# Mutating a minibinder against a Stenotrophomonas carboxypeptidase

Our starting design was a helical minibinder of 76 residues, set against a carboxypeptidase sequence from the Stenotrophomonas maltophilia group.

Target: MQRAQAGLKPLFANPQEAERAAGQLAYESKVSGMRQIDHVVARPDGTGLFAVQGELGDPAAQRTYVDRQQAVSHSVEASSRQSEALDSQFNQRAQEQQQEQVRNRGL

Starting binder: SEEEDEAFGLMLAKAIFNRDESEFEKLKEWLERKFREMEEEEEEEDEESRRRRRELMERYRNFRILLKLTFRDKAR

The binder lay on the target with its first and third helices. From the first, Leu10 met target Val40 and Leu49, and Phe17 nestled among target Ala26, Ser29, Lys30 and the loop from Met34 to Ile37. From the third, Arg59 formed a salt bridge with target Glu19, while Leu66 rested on target Val76.

Every structure and change in binding here was computed, not measured. Each variant was built on, and compared with, the best design so far, which we'll call the reference.

## L12W/I16W

Should the binder carry L12W/I16W, the prediction ran, its affinity would fall. Leu12 and Ile16 had rested on target Ala22 and Ala26. With tryptophans there, no reliable pose emerged, perhaps because such large rings held the helices apart.

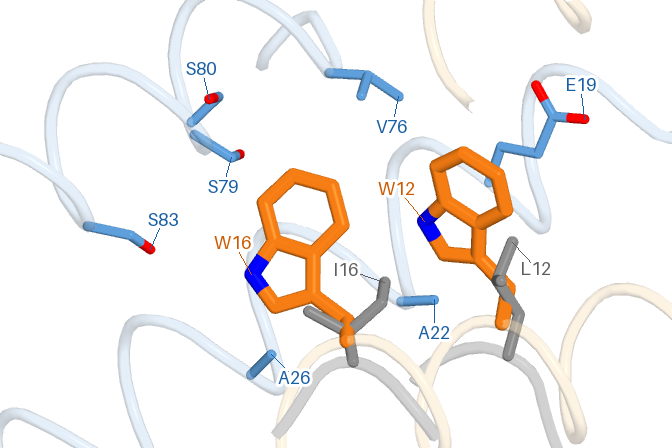
L12W and I16W near target Ala22 and Ala26, with old side chains gray, new ones orange and target residues blue. Dashes in these pictures mark polar contacts in a single prediction; the text follows the consensus of the predictions, so the two can differ.

## L10V/R59K

Carrying L10V/R59K, the binder was predicted to bind less well, and its placement became uncertain. Valine shortened the side chain that had reached target Val40 and Leu49. Lysine kept a positive charge for target Glu19 but lacked arginine's broad hydrogen-bonding head. Either mutation could have been responsible.

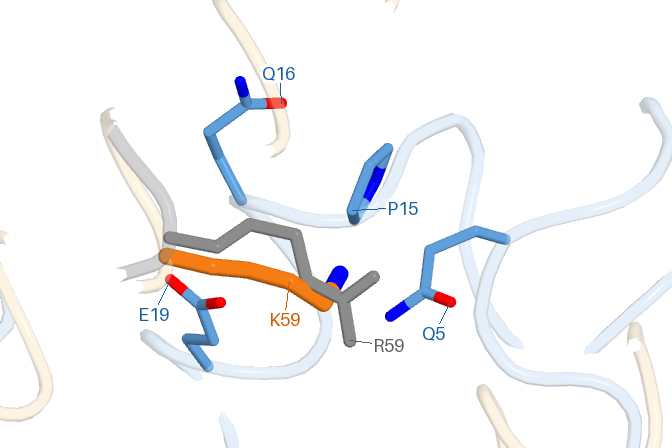
R59K beside target Pro15, Gln16 and Glu19.

## A13M/R59F

The predicted effect of A13M/R59F on binding was a reduction, with no dependable pose. Ala13 had fitted against target Ala22 and Leu25, where methionine may have lacked room, and phenylalanine could not replace Arg59's salt bridge.

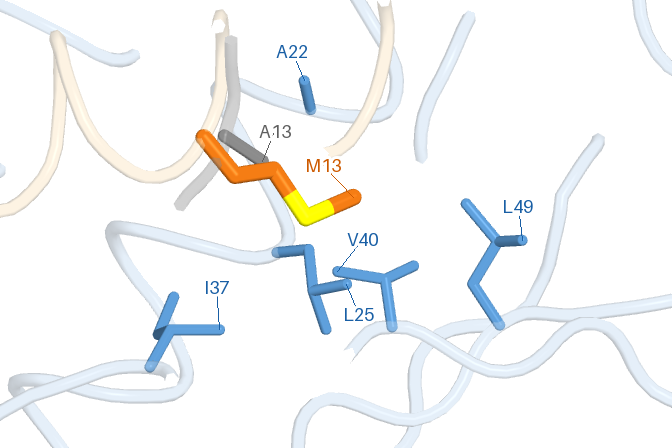
A13M near target Ala22, Leu25 and Ile37.

## R59Y

With R59Y alone, affinity was expected to fall. Arg59 had lain against target Pro15 while pairing with Glu19. Tyrosine offered a hydroxyl but no charge, which may explain why the binder found no convincing position.

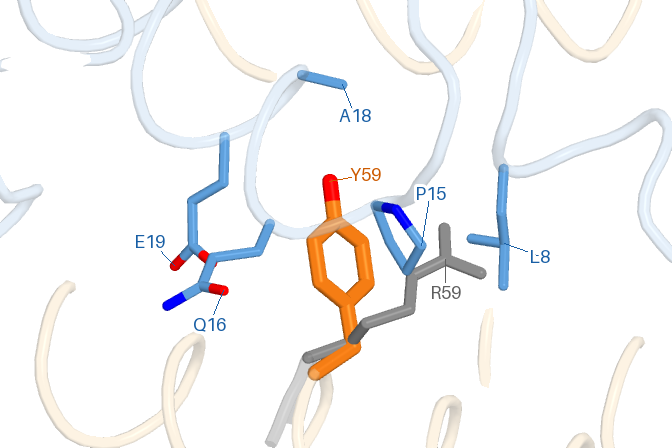
R59Y beside target Pro15 and Glu19.

## L10I/L66V

Carrying L10I/L66V, the binder improved in predicted binding and became the reference. Ile10 kept target Val40 but let go of Leu49, and Val66 still met target Val76. Binder Arg72 gained contact with target Glu84, while Asn62 lost its hydrogen bond to target Glu19. The branched side chains may have seated the helices better, though neither mutation could be credited separately.

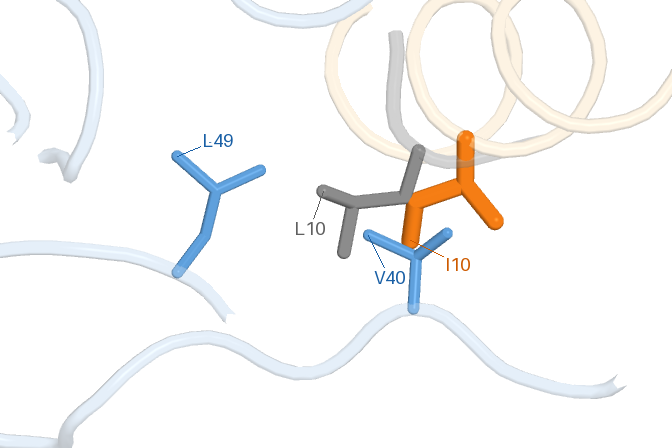
L10I beside target Val40 and Leu49.

## E6Y/G9Q

The effect of E6Y/G9Q was a drop in modelled binding. Glu6 had only grazed target Leu11, and Gly9 target Ala18 and Ala22. Now Tyr6 lay against target Leu8 and Gln9 against Ala18, while binder Asp5 left target Pro15. These contacts did not readily explain the drop.

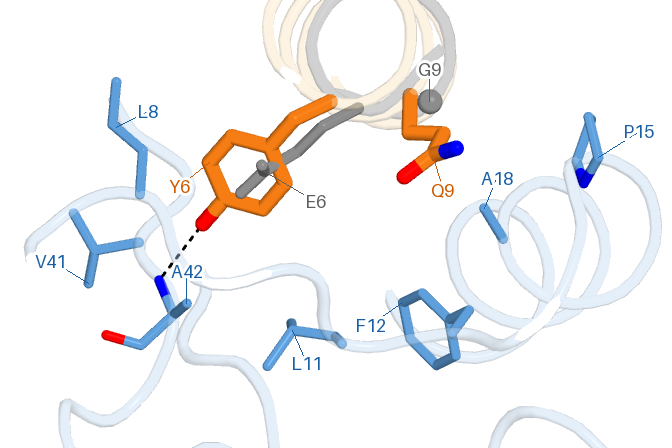
E6Y and G9Q near target Leu8, Leu11 and Ala18.

## F8R/N18L

Should the binder carry F8R/N18L, its affinity was predicted to fall sharply. Phe8 had leaned on target Glu19, and Asn18 had hydrogen-bonded to the backbone of target Ile37, something leucine's side chain cannot do. Arginine might seem a natural partner for Glu19, yet this variant could not be placed reliably.

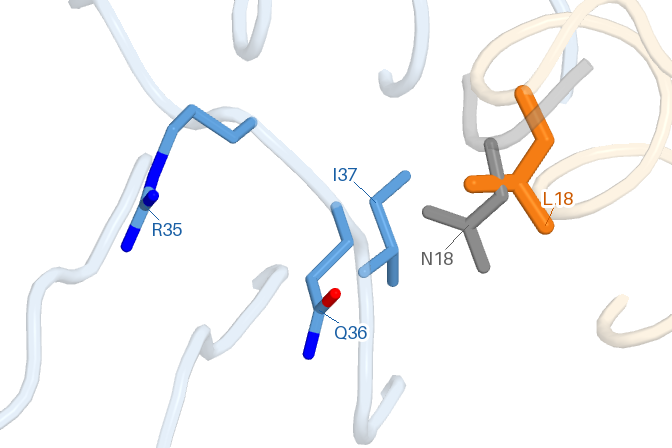
N18L beside target Arg35, Gln36 and Ile37.

## R59F

Carrying R59F by itself, the binder was severely impaired in predicted binding and had no trustworthy pose. As with tyrosine, a neutral ring apparently could not stand in for arginine opposite target Glu19.

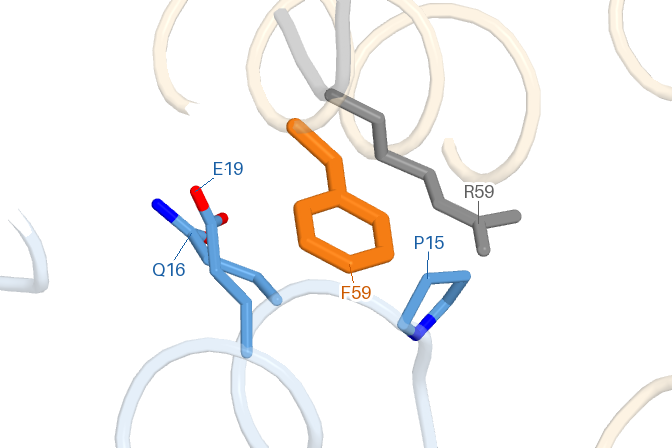
R59F beside target Pro15, Gln16 and Glu19.

## G9P

The computed effect of G9P on binding was a large improvement, and it joined the reference. Where glycine had scarcely reached the target, proline pressed against Leu8 and Ala18. Binder Glu6, Ile10 and Arg59 gained contacts with target Lys9, Leu8 and Gln16, respectively, although Asn18 lost its hydrogen bond and Asp5 its contact. Proline usually disturbs a helix, but here its compact ring may have filled a gap and resettled the helix's early turns.

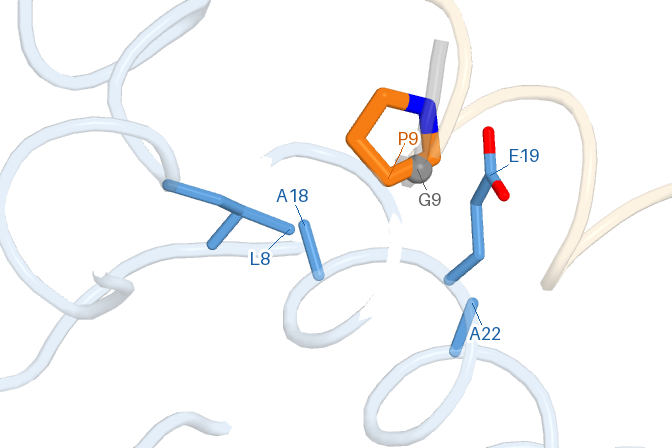
G9P among target Leu8, Ala18, Glu19 and Ala22.

## E58T

Should the binder carry E58T, its affinity was expected to hold about steady, so the reference stood. Glutamate and threonine both merely brushed target Gln16, which suggested that little depended on this charge.

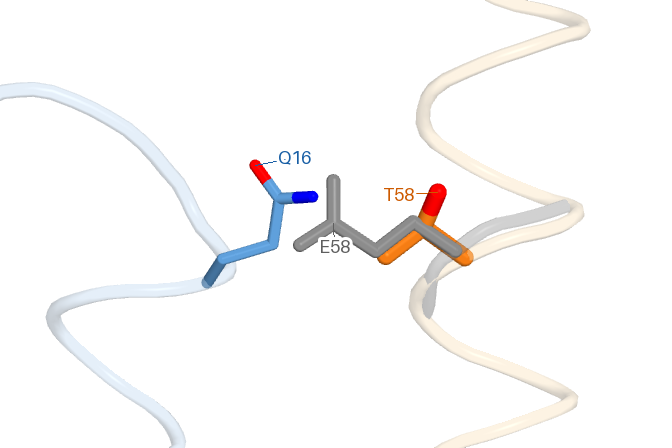
E58T beside target Gln16.

## E42V/R76Q

Carrying E42V/R76Q, the binder improved in predicted binding, and both mutations were kept. These loop positions had no lasting contact with the target before or after, so the contacts offered no explanation.

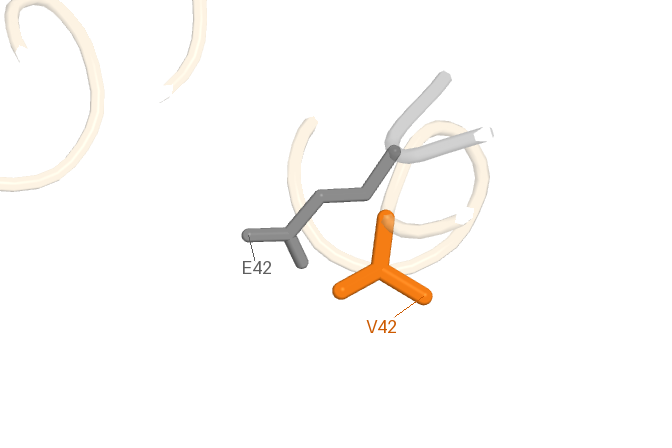
E42V, with the old binder laid onto the new pose and no target residue close enough to draw.

## S22E

The predicted effect of S22E on binding was roughly neutral, and it was not kept. Neither side chain at this second-helix position engaged the target. Binder Arg19 lost a salt bridge to target Asp87, apparently at little cost.

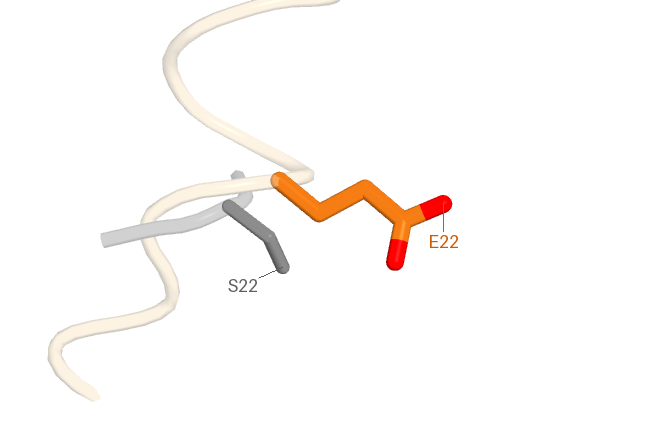
S22E, with no target residue close enough to draw.

## R59N

With R59N, affinity was predicted to fall steeply. Asparagine still hydrogen-bonded to target Glu19, but gave up the salt bridge and the packing on Pro15 and Gln16. Binder Leu12 also shifted from target Ala22 to Val76, which Val66 no longer touched. Polarity without arginine's reach and charge seemed insufficient.

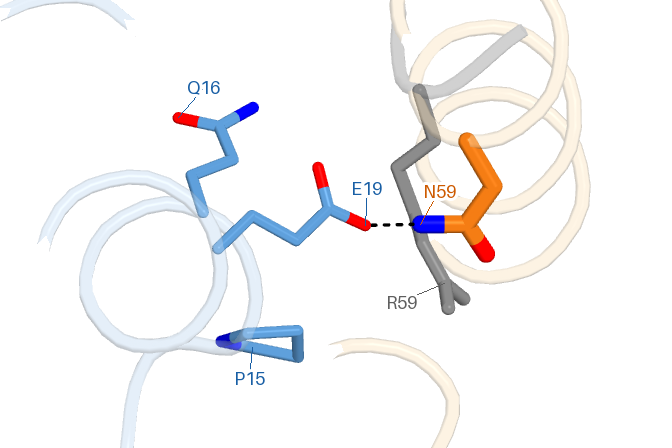
R59N beside target Pro15, Gln16 and Glu19.

## F35M

Carrying F35M, the binder was essentially unchanged in predicted binding, and the reference stayed. Both side chains, in the second helix, remained clear of the interface. Binder Arg72 gained a salt bridge with target Glu84, without evident benefit.

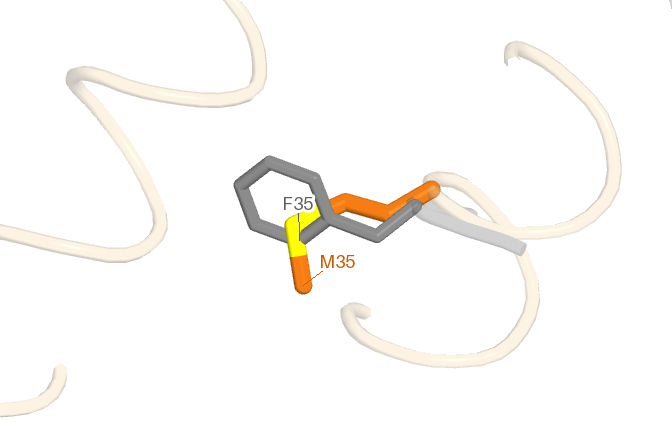
F35M, with no target residue near enough to show.

## E58Y

The modelled effect of E58Y on binding was a reduction. In the current reference, Glu58 hydrogen-bonded to target Gln16, whereas tyrosine simply lay against it. Binder Arg59 lost its contact with Gln16, and Phe17 its backbone hydrogen bond to target Lys30. Since threonine had been tolerated, the ring's bulk seemed a likelier cause than the lost charge.

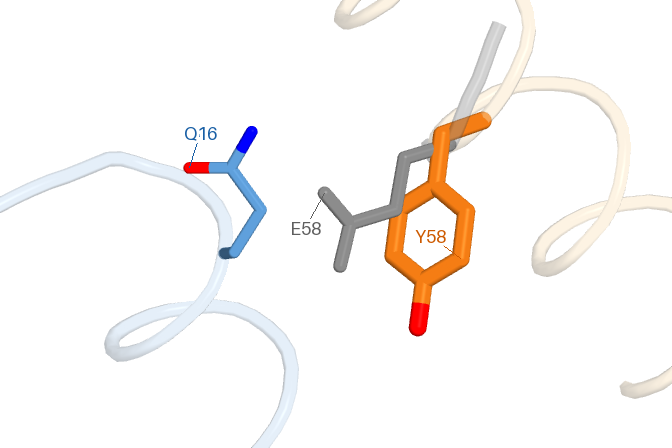
E58Y beside target Gln16.

## I10F/R52E

Should the binder carry I10F/R52E, a large fall in affinity was predicted. Ile10 had touched target Gln5, Leu8 and Val40. Phenylalanine kept Val40 and reached Leu49 but lost the others, and the hydrogen bonds from binder Phe17 and Glu58 disappeared. The ring may have displaced the helix, though the charge reversal at position 52, away from the interface, could also have mattered.

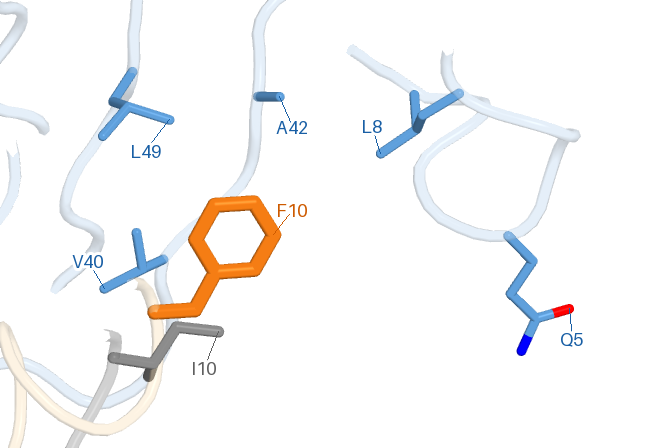
I10F among target Gln5, Leu8, Val40 and Leu49.

## What this target wants

The best design carried G9P/L10I/E42V/L66V/R76Q. It was predicted to bind far better than the start, with a confidently modelled interface.

Final binder: SEEEDEAFPIMLAKAIFNRDESEFEKLKEWLERKFREMEEEVEEEDEESRRRRRELMERYRNFRIVLKLTFRDKAQ

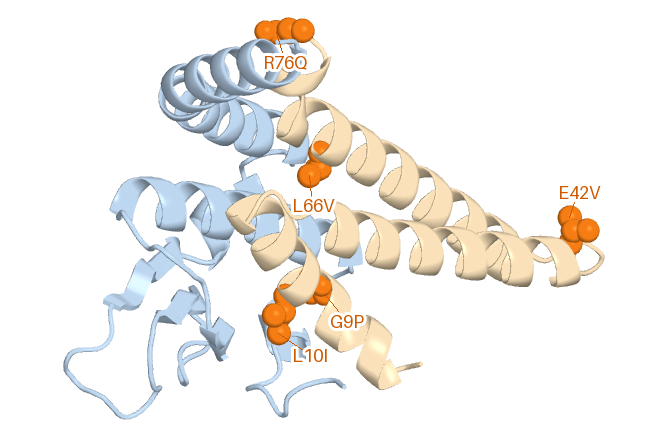
The final complex, target pale blue and binder pale orange, with side chains that differ from the start as orange spheres.

The predictions favored a compact, nonpolar face on the binder's first helix: proline at 9 against target Ala18, isoleucine at 10 against Leu8 and Val40, and the original Leu12, Ala13 and Ile16 over target Ala22 and Ala26. Binder Phe17 remained extensively packed, though it was never mutated.

On the third helix, they favored arginine at 59, long and positively charged, opposite target Glu19. Every variant that replaced it fared worse. Valine at 66 suited target Val76, although it was only tried alongside Ile10, and position 58 accepted glutamate or threonine.

What to avoid, on these predictions, was losing Arg59 or adding bulk at 58. Larger side chains at 10, 12, 13 and 16, and replacing Phe8 and Asn18, also looked unfavorable, but that evidence came only from paired mutations.